The target is a DUF6894 family protein from Sphingomonadales: MPRYFFHLYDDIVLHDEEGIELPDIAAARDEAVRAAREMACQEVQNGKLSLHHRIEVEDEQNRPVLTLPFKAAFAVEDKSAG

The starting design is a 91-residue minibinder: MLDRNVELVLAKGRELASGRVRAPEFEEAVRRHLAEADDPGAREAIEDIGSRAQEIVEEHPDEPFSTKLFFQLFLFLDRAARRAERAAAAQ

In silico complex, binder last:
Amino acid sequence: MPRYFFHLYDDIVLHDEEGIELPDIAAARDEAVRAAREMACQEVQNGKLSLHHRIEVEDEQNRPVLTLPFKAAFAVEDKSAG
Amino acid sequence: MLDRNVELVLAKGRELASGRVRAPEFEEAVRRHLAEADDPGAREAIEDIGSRAQEIVEEHPDEPFSTKLFFQLFLFLDRAARRAERAAAAQ
Repeated sequence: MPRYFFHLYDDIVLHDEEGIELPDIAAARDEAVRAAREMACQEVQNGKLSLHHRIEVEDEQNRPVLTLPFKAAFAVEDKSAG
Repeated sequence: MLDRNVELVLAKGRELASGRVRAPEFEEAVRRHLAEADDPGAREAIEDIGSRAQEIVEEHPDEPFSTKLFFQLFLFLDRAARRAERAAAAQ
């Protein structure tokens, strides 16, 4: 299975040195979405949300195959109560 | 199919990552669940999770609730859970 690396782009770049084997890029996208949602939740619990964070996914040749901004990991809905 | 003690250590690790618990409470939970686990694979997983998570925390001595610490712990704990699940399924 191909191996993908998930790098967090913040003030600095946190590199994923281990990576994880996933069957295809669709699986890698699902992983990036899940990671971004978890981080967004953690930030909200600390009283902020930095939508400028993104996860960049690279393959074993260090080629970018996917960019997932945090704001792409969830939708904002206006739930009109009345 | 995860051993219950492995699940509980992973859950405590997520609390460590979010800052709801500190390293001494996490270490105590690791010791307790290791003592309760009978399966050799589960015991090995608990030891690996405990030692590696502590190493990650020690790499961030001045940032107990940083985005960087959370990201590293989250990735490690998620991958540790997957490895344990794969090992259980292969048995």

The site combines a helical face of the target (E31, R34, A35, E38, M39, Q42), strand residues (F6, H7, L8, I55) and an acidic loop stretch running from around L14 to L22. The binder meets it mainly with helix 4, where all changes sit unless noted. Every structure and outcome here is computed, not measured. Each trial alters the best binder so far, the incumbent, and the contact partners named are always target residues.

Trial 1 makes F71→I and F74→H. F71 rests on target L8, L14 and M39, and F74 on A35 and E38. The variant is predicted to be a far worse binder than the starting design. It has no reliable placement, so lost aromatic packing is only a guess at the cause.

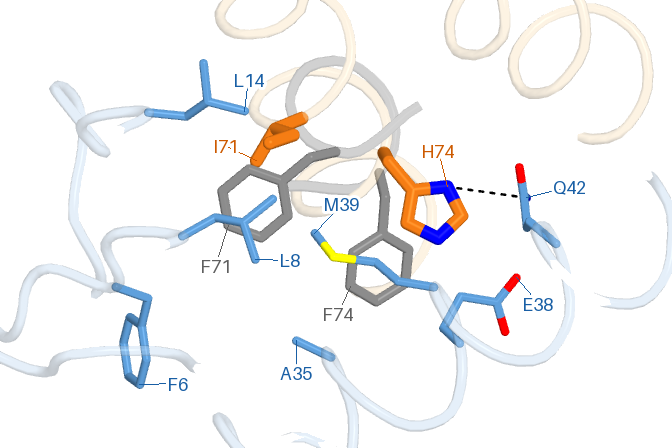
F71→I and F74→H near target L8, L14, A35, E38 and M39, with old side chains gray, new ones orange and target residues blue. Throughout, dashed lines are the polar contacts of just the one model drawn; the text goes by what most predictions agree on, which may be fewer bonds.

Trial 2 makes F70→H, where the phenylalanine lies against target E38, M39 and Q42. The predicted call is greatly enhanced binding, and this becomes the incumbent. H70 keeps those neighbors and adds a hydrogen bond to E38. Histidine probably suits this partly polar patch because it offers both a flat ring and a donor for the carboxylate.

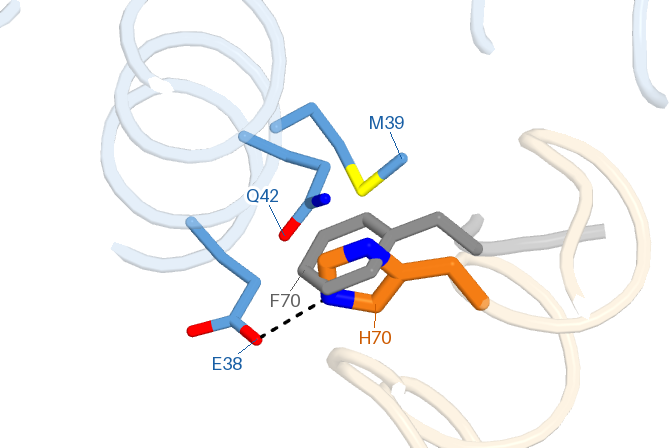
F70→H beside target E38, M39 and Q42.

Trial 3 pairs K68→S with F74→I. K68 touches target L14, while F74 now covers R34, A35 and E38. Together they sharply worsen modelled binding. S68 still reaches L14, but I74 trades R34 for M39, and binder H70 loses E38. A short, branched side chain may seat the helix differently than the ring does.

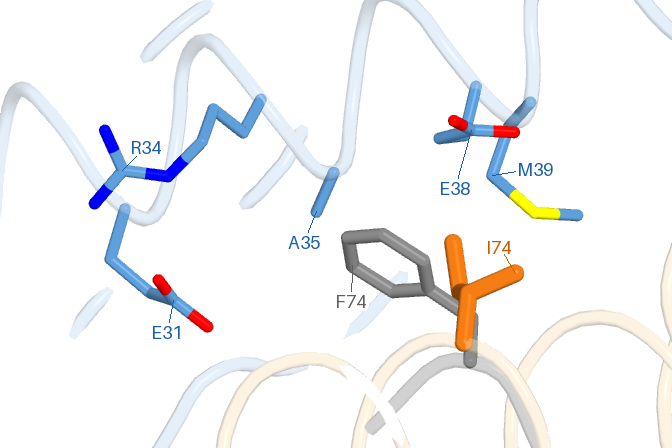
F74→I with target R34, A35, E38 and M39.

Trial 4 makes K68→E and D78→R. K68 leans on target L14, and D78 forms a salt bridge with R34 but sits near the like-charged E31. The computed binding call is a gain, and both changes carry forward. E68 keeps L14, while R78 bridges to E31 and lies along R34 despite their shared charge. Binder R86 also picks up a salt bridge to E21. A better match to this mostly acidic surface is the likely reason, though neither change is tested alone.

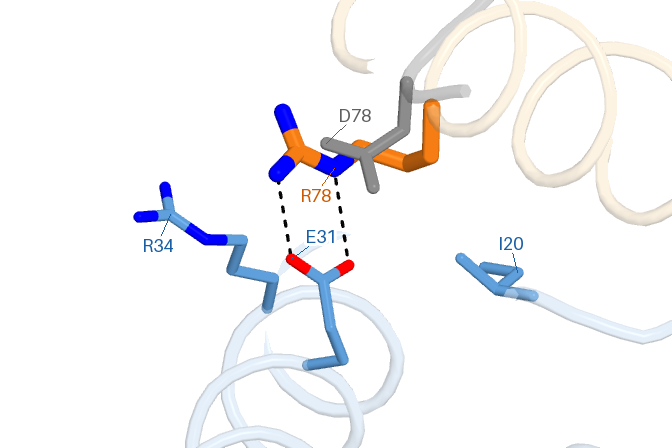
D78→R among target I20, E31 and R34.

Trial 5 makes R78→L and R79→A. R78 pairs with target E31, and R79 bridges to D16 and E18 while lying over G19 and I20. The predicted interaction is far weaker than the incumbent's. L78 touches I20 and E31, A79 only grazes I20, and binder H70 loses E38. Nonpolar contact apparently cannot replace the salt bridges.

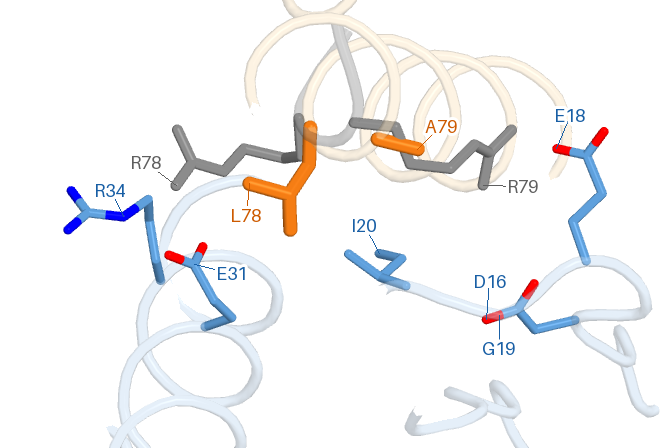
R78→L and R79→A with target D16, E18, I20, E31 and R34.

Trial 6 combines H70→Y and R82→T. H70 hydrogen-bonds to target E38, and R82 rests on L22. This variant is expected to bind much worse than the incumbent. Y70 contacts A35, E38 and M39 without that hydrogen bond, and T82 only brushes E21. Binder F74 also loses R34 and E38, so the larger ring may be displacing its neighbor.

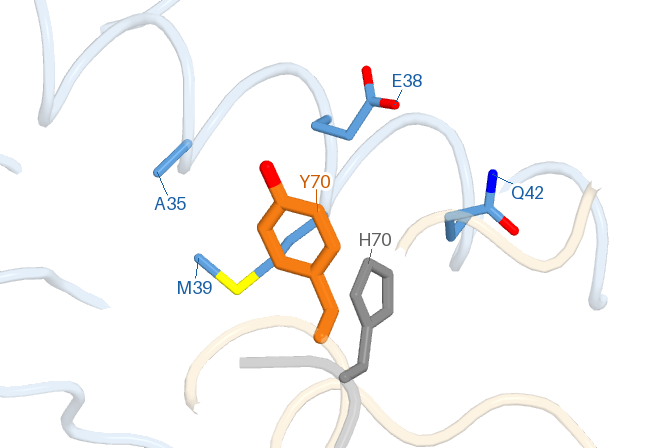
H70→Y against target A35, E38, M39 and Q42.

Trial 7 makes S18→Q in helix 1, plus L75→R. S18 skims target Q42, and L75 sits against D16. The prediction is greatly reduced binding. The new residues keep the same contacts, with no salt bridge from R75, while binder H70 loses E38 and F71 loses I55. The arginine may disturb nearby packing without reaching a useful charge pairing.

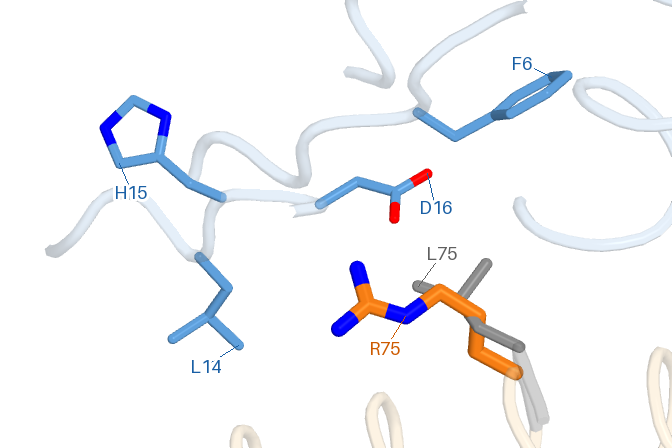
L75→R near target F6, L14, H15 and D16.

Trial 8 tries S18→H with R79→V. S18 has only a glancing contact with target Q42, whereas R79 pairs with D16 and E18. The combination worsens computed binding by a wide margin. H18 gains a hydrogen bond to E38, but V79 retains only I20, and binder R86 loses its bridge to E21. Giving up the acidic loop probably outweighs the new bond.

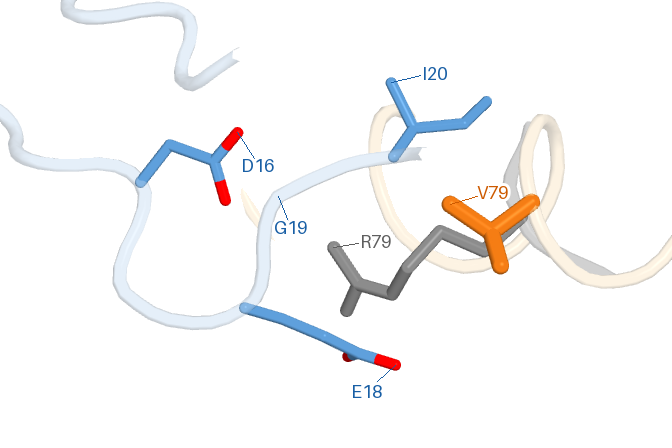
R79→V beside target D16, E18, G19 and I20.

Trial 9 makes Q72→N and R78→H. Q72 hydrogen-bonds to the backbone of target H15, and R78 engages E31 and R34. The modelled result is a large loss. N72 misses H15 and hardly reaches L14, while H78 touches I20 and holds E31 by a hydrogen bond instead of a salt bridge. Binder H70's bond to E38 also goes. Both replacements may simply be too short.

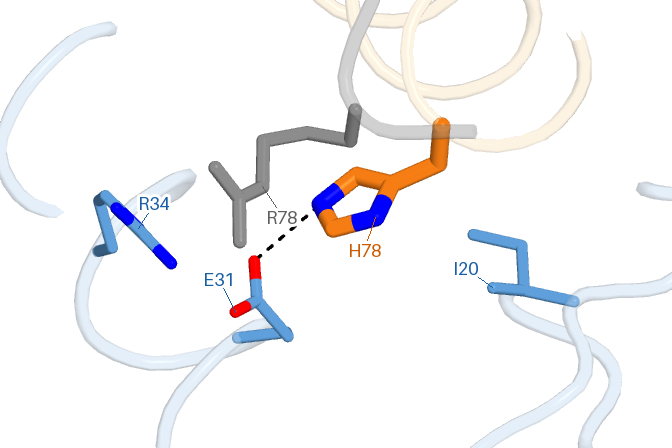
R78→H with target I20, E31 and R34.

Trial 10 makes H70→K and R78→Q. H70 spans target E38, M39 and Q42, and R78 bridges to E31. With these changes, the expected interaction is much weaker than the incumbent's. K70 touches only Q42, and Q78 hydrogen-bonds to E31. The lost ring and the lost charge pair are both plausible causes.

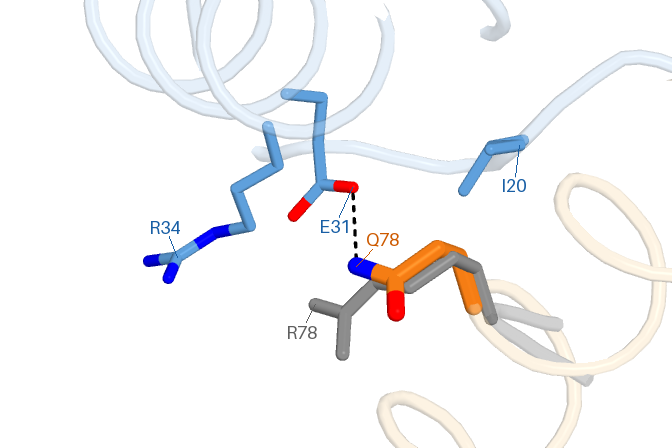
R78→Q near target I20, E31 and R34.

Trial 11 pairs E68→M with F74→R. E68 contacts target L14, and F74 lies across R34, A35 and E38. The variant is a far worse predicted binder than the incumbent. No dependable bound arrangement emerges, so a poor fit between arginine and the surface around target R34 and A35 remains conjecture.

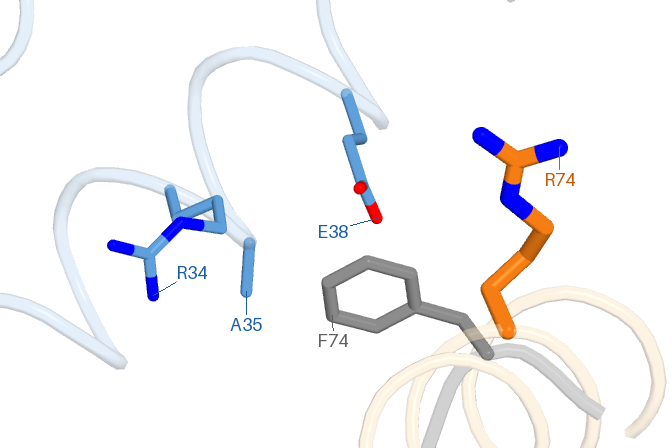
F74→R with target R34, A35 and E38.

Trial 12 makes R14→D in helix 1 and H33→R in helix 2. Neither original residue touches the target consistently. The predicted call is reduced binding. The replacements make no lasting contact either, so the contacts do not explain this one.

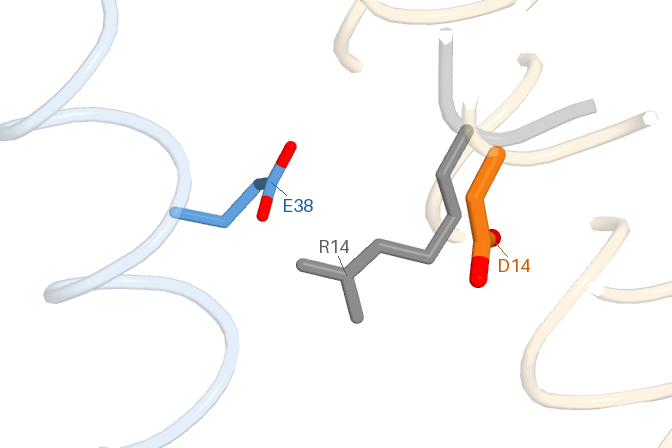
R14→D shown with target E38.

Trial 13 makes T67→A and Q72→L. T67 rests on target L14, and Q72 bonds to the H15 backbone. The pair greatly worsens modelled binding. A67 only skims L14 and M39, L72 scarcely meets H15, and binder R82 and R86 lose L22 and E21, respectively. A leucine side chain cannot hydrogen-bond, and as with Q72→N, losing that link probably contributes.

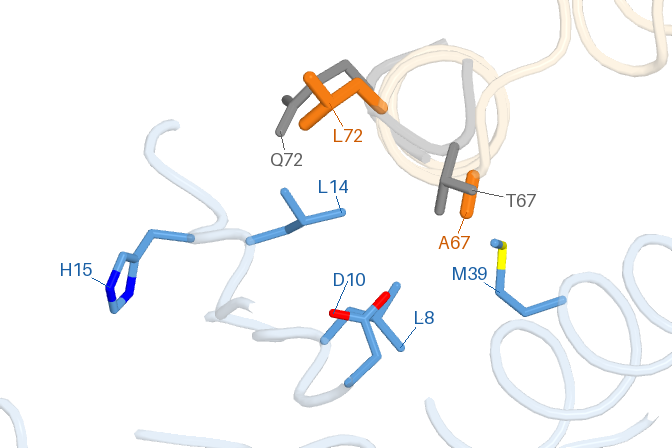
T67→A and Q72→L near target L14, H15 and M39.

Trial 14 introduces E68→Y and H70→Y. E68 sits on target L14, and H70 on E38, M39 and Q42. The computed call is a heavy loss of binding. The variant cannot be placed with confidence, which leaves the cause open, though Y70 also appears in the poor result of trial 6.

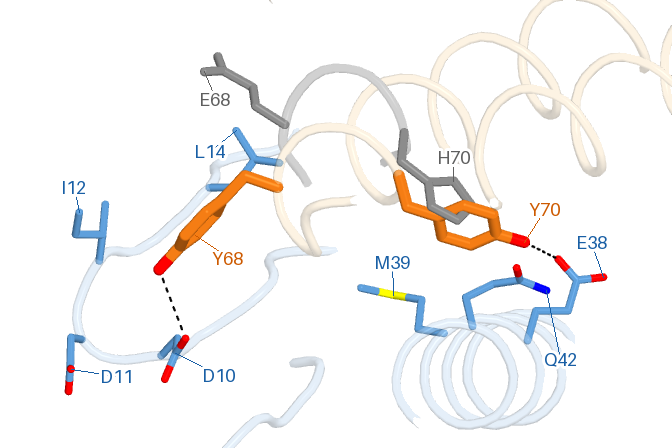
E68→Y and H70→Y with target L14, E38, M39 and Q42.

Trial 15 combines R14→D and R86→A. R14 has no regular partner, while R86 bridges to target E21. The binder's predicted interaction falls far below the incumbent's. A86 loses contact, and D14 now pairs with R34, close to the like-charged E38. Binder S18 gains E38, C41 and Q42 as H70 loses E38 and M39, which suggests an unhelpful tilt toward helix 1.

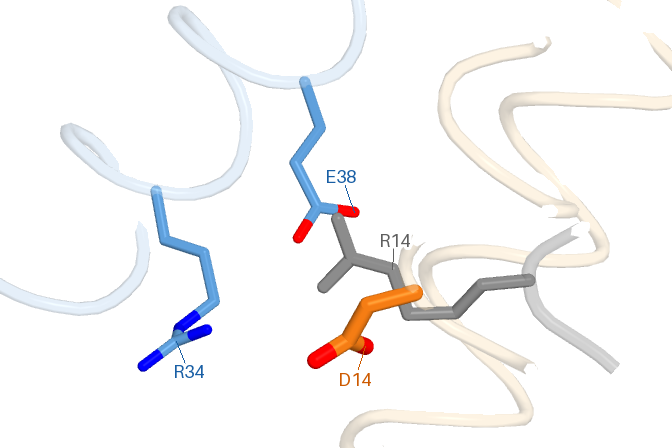
R14→D near target R34 and E38.

Trial 16 makes R14→E and H70→R. R14 lacks a stable contact, and H70 bonds to target E38 while touching M39 and Q42. The variant is modelled as a worse binder than the incumbent. E14 finds no steady partner, R70 keeps only Q42, and binder F71 loses I55. As with lysine, a flexible positive side chain seems a poor substitute for histidine's geometry.

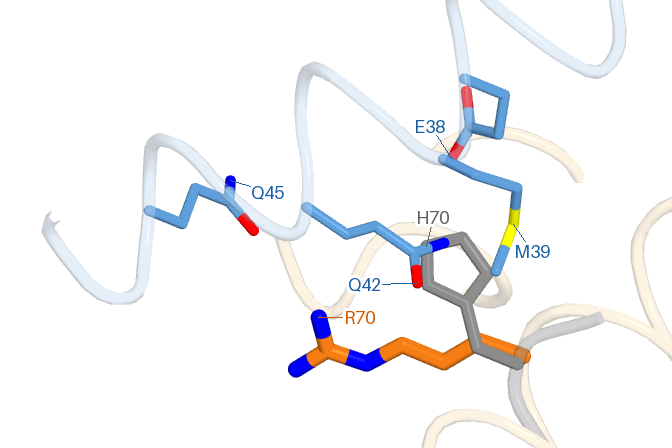
H70→R beside target E38, M39, Q42 and Q45.

Trial 17 makes F71→W and R82→K. F71 sits among target H7, L8, L14, M39 and I55, and R82 touches L22. The prediction is enhanced binding, making this the incumbent. W71 keeps those contacts, adds F6 and A35, and hydrogen-bonds to the L14 backbone. K82 keeps L22 and bridges to E31, while binder R86 swaps its E21 salt bridge for a bond to that residue's backbone. The indole probably fills the pocket better, but the lysine could share the credit.

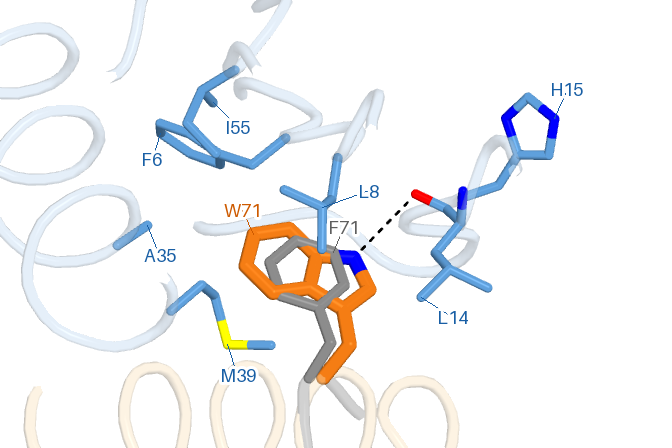
F71→W among target F6, L8, L14, A35, M39 and I55.

Trial 18 makes H70→L and W71→S. H70 bonds to target E38, and W71 occupies the pocket around L8, L14 and M39. These changes severely worsen predicted binding. There is no trustworthy placement to inspect, but removing both rings likely sacrifices their packing and their hydrogen bonds.

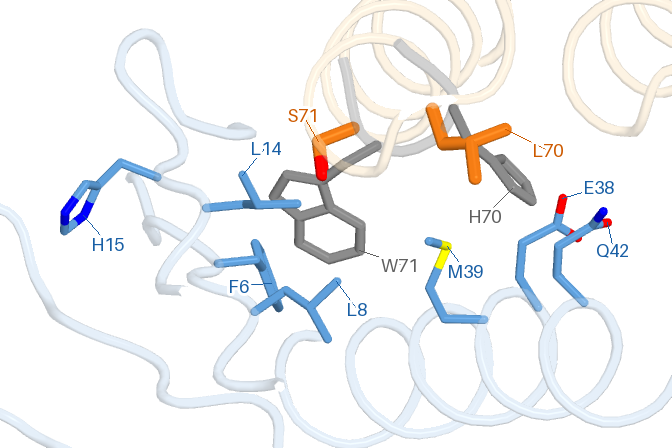
H70→L and W71→S, laid onto the earlier design's pose, near target F6, L8, L14, E38 and M39.

The best design overall comes from trial 17. It carries K68→E, F70→H, F71→W, D78→R and R82→K, has a confidently modelled interface, and is predicted to bind far better than the start.

Its sequence is: MLDRNVELVLAKGRELASGRVRAPEFEEAVRRHLAEADDPGAREAIEDIGSRAQEIVEEHPDEPFSTELHWQLFLFLRRAAKRAERAAAAQ

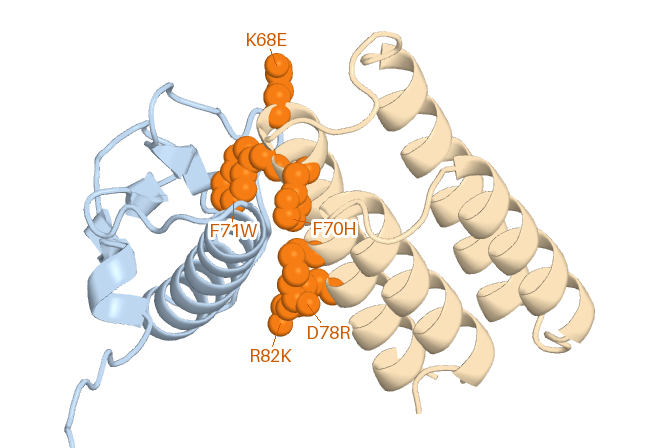
The final complex, with the target pale blue, the binder pale orange and side chains that differ from the start as orange spheres.

Against this target, the predictions favor an aromatic cluster on binder helix 4. Position 70 does best with histidine, which packs against the target helix and hydrogen-bonds to E38, and this is the only change tested alone. Position 71 suits a large ring, with tryptophan both filling the hydrophobic pocket and bonding to the target L14 backbone. Position 74 suits phenylalanine over target R34, A35 and E38. Around the cluster, the favored binder keeps T67 on L14, L75 on D16, and Q72 long and polar enough to bond to the H15 backbone.

Further along the helix, the predictions favor long, positive side chains facing the target's acids: binder R78 and K82 toward E31, R79 toward D16 and E18, and R86 toward E21. They disfavor shortening or neutralizing that row, replacing the rings with aliphatic or basic residues, tyrosine at 70, and an acid at binder position 14, though all of these cautions rest on paired changes. A nearby target acid is not enough reason to add positive charge, since the basic residues tried at 70 and 75 form no salt bridge.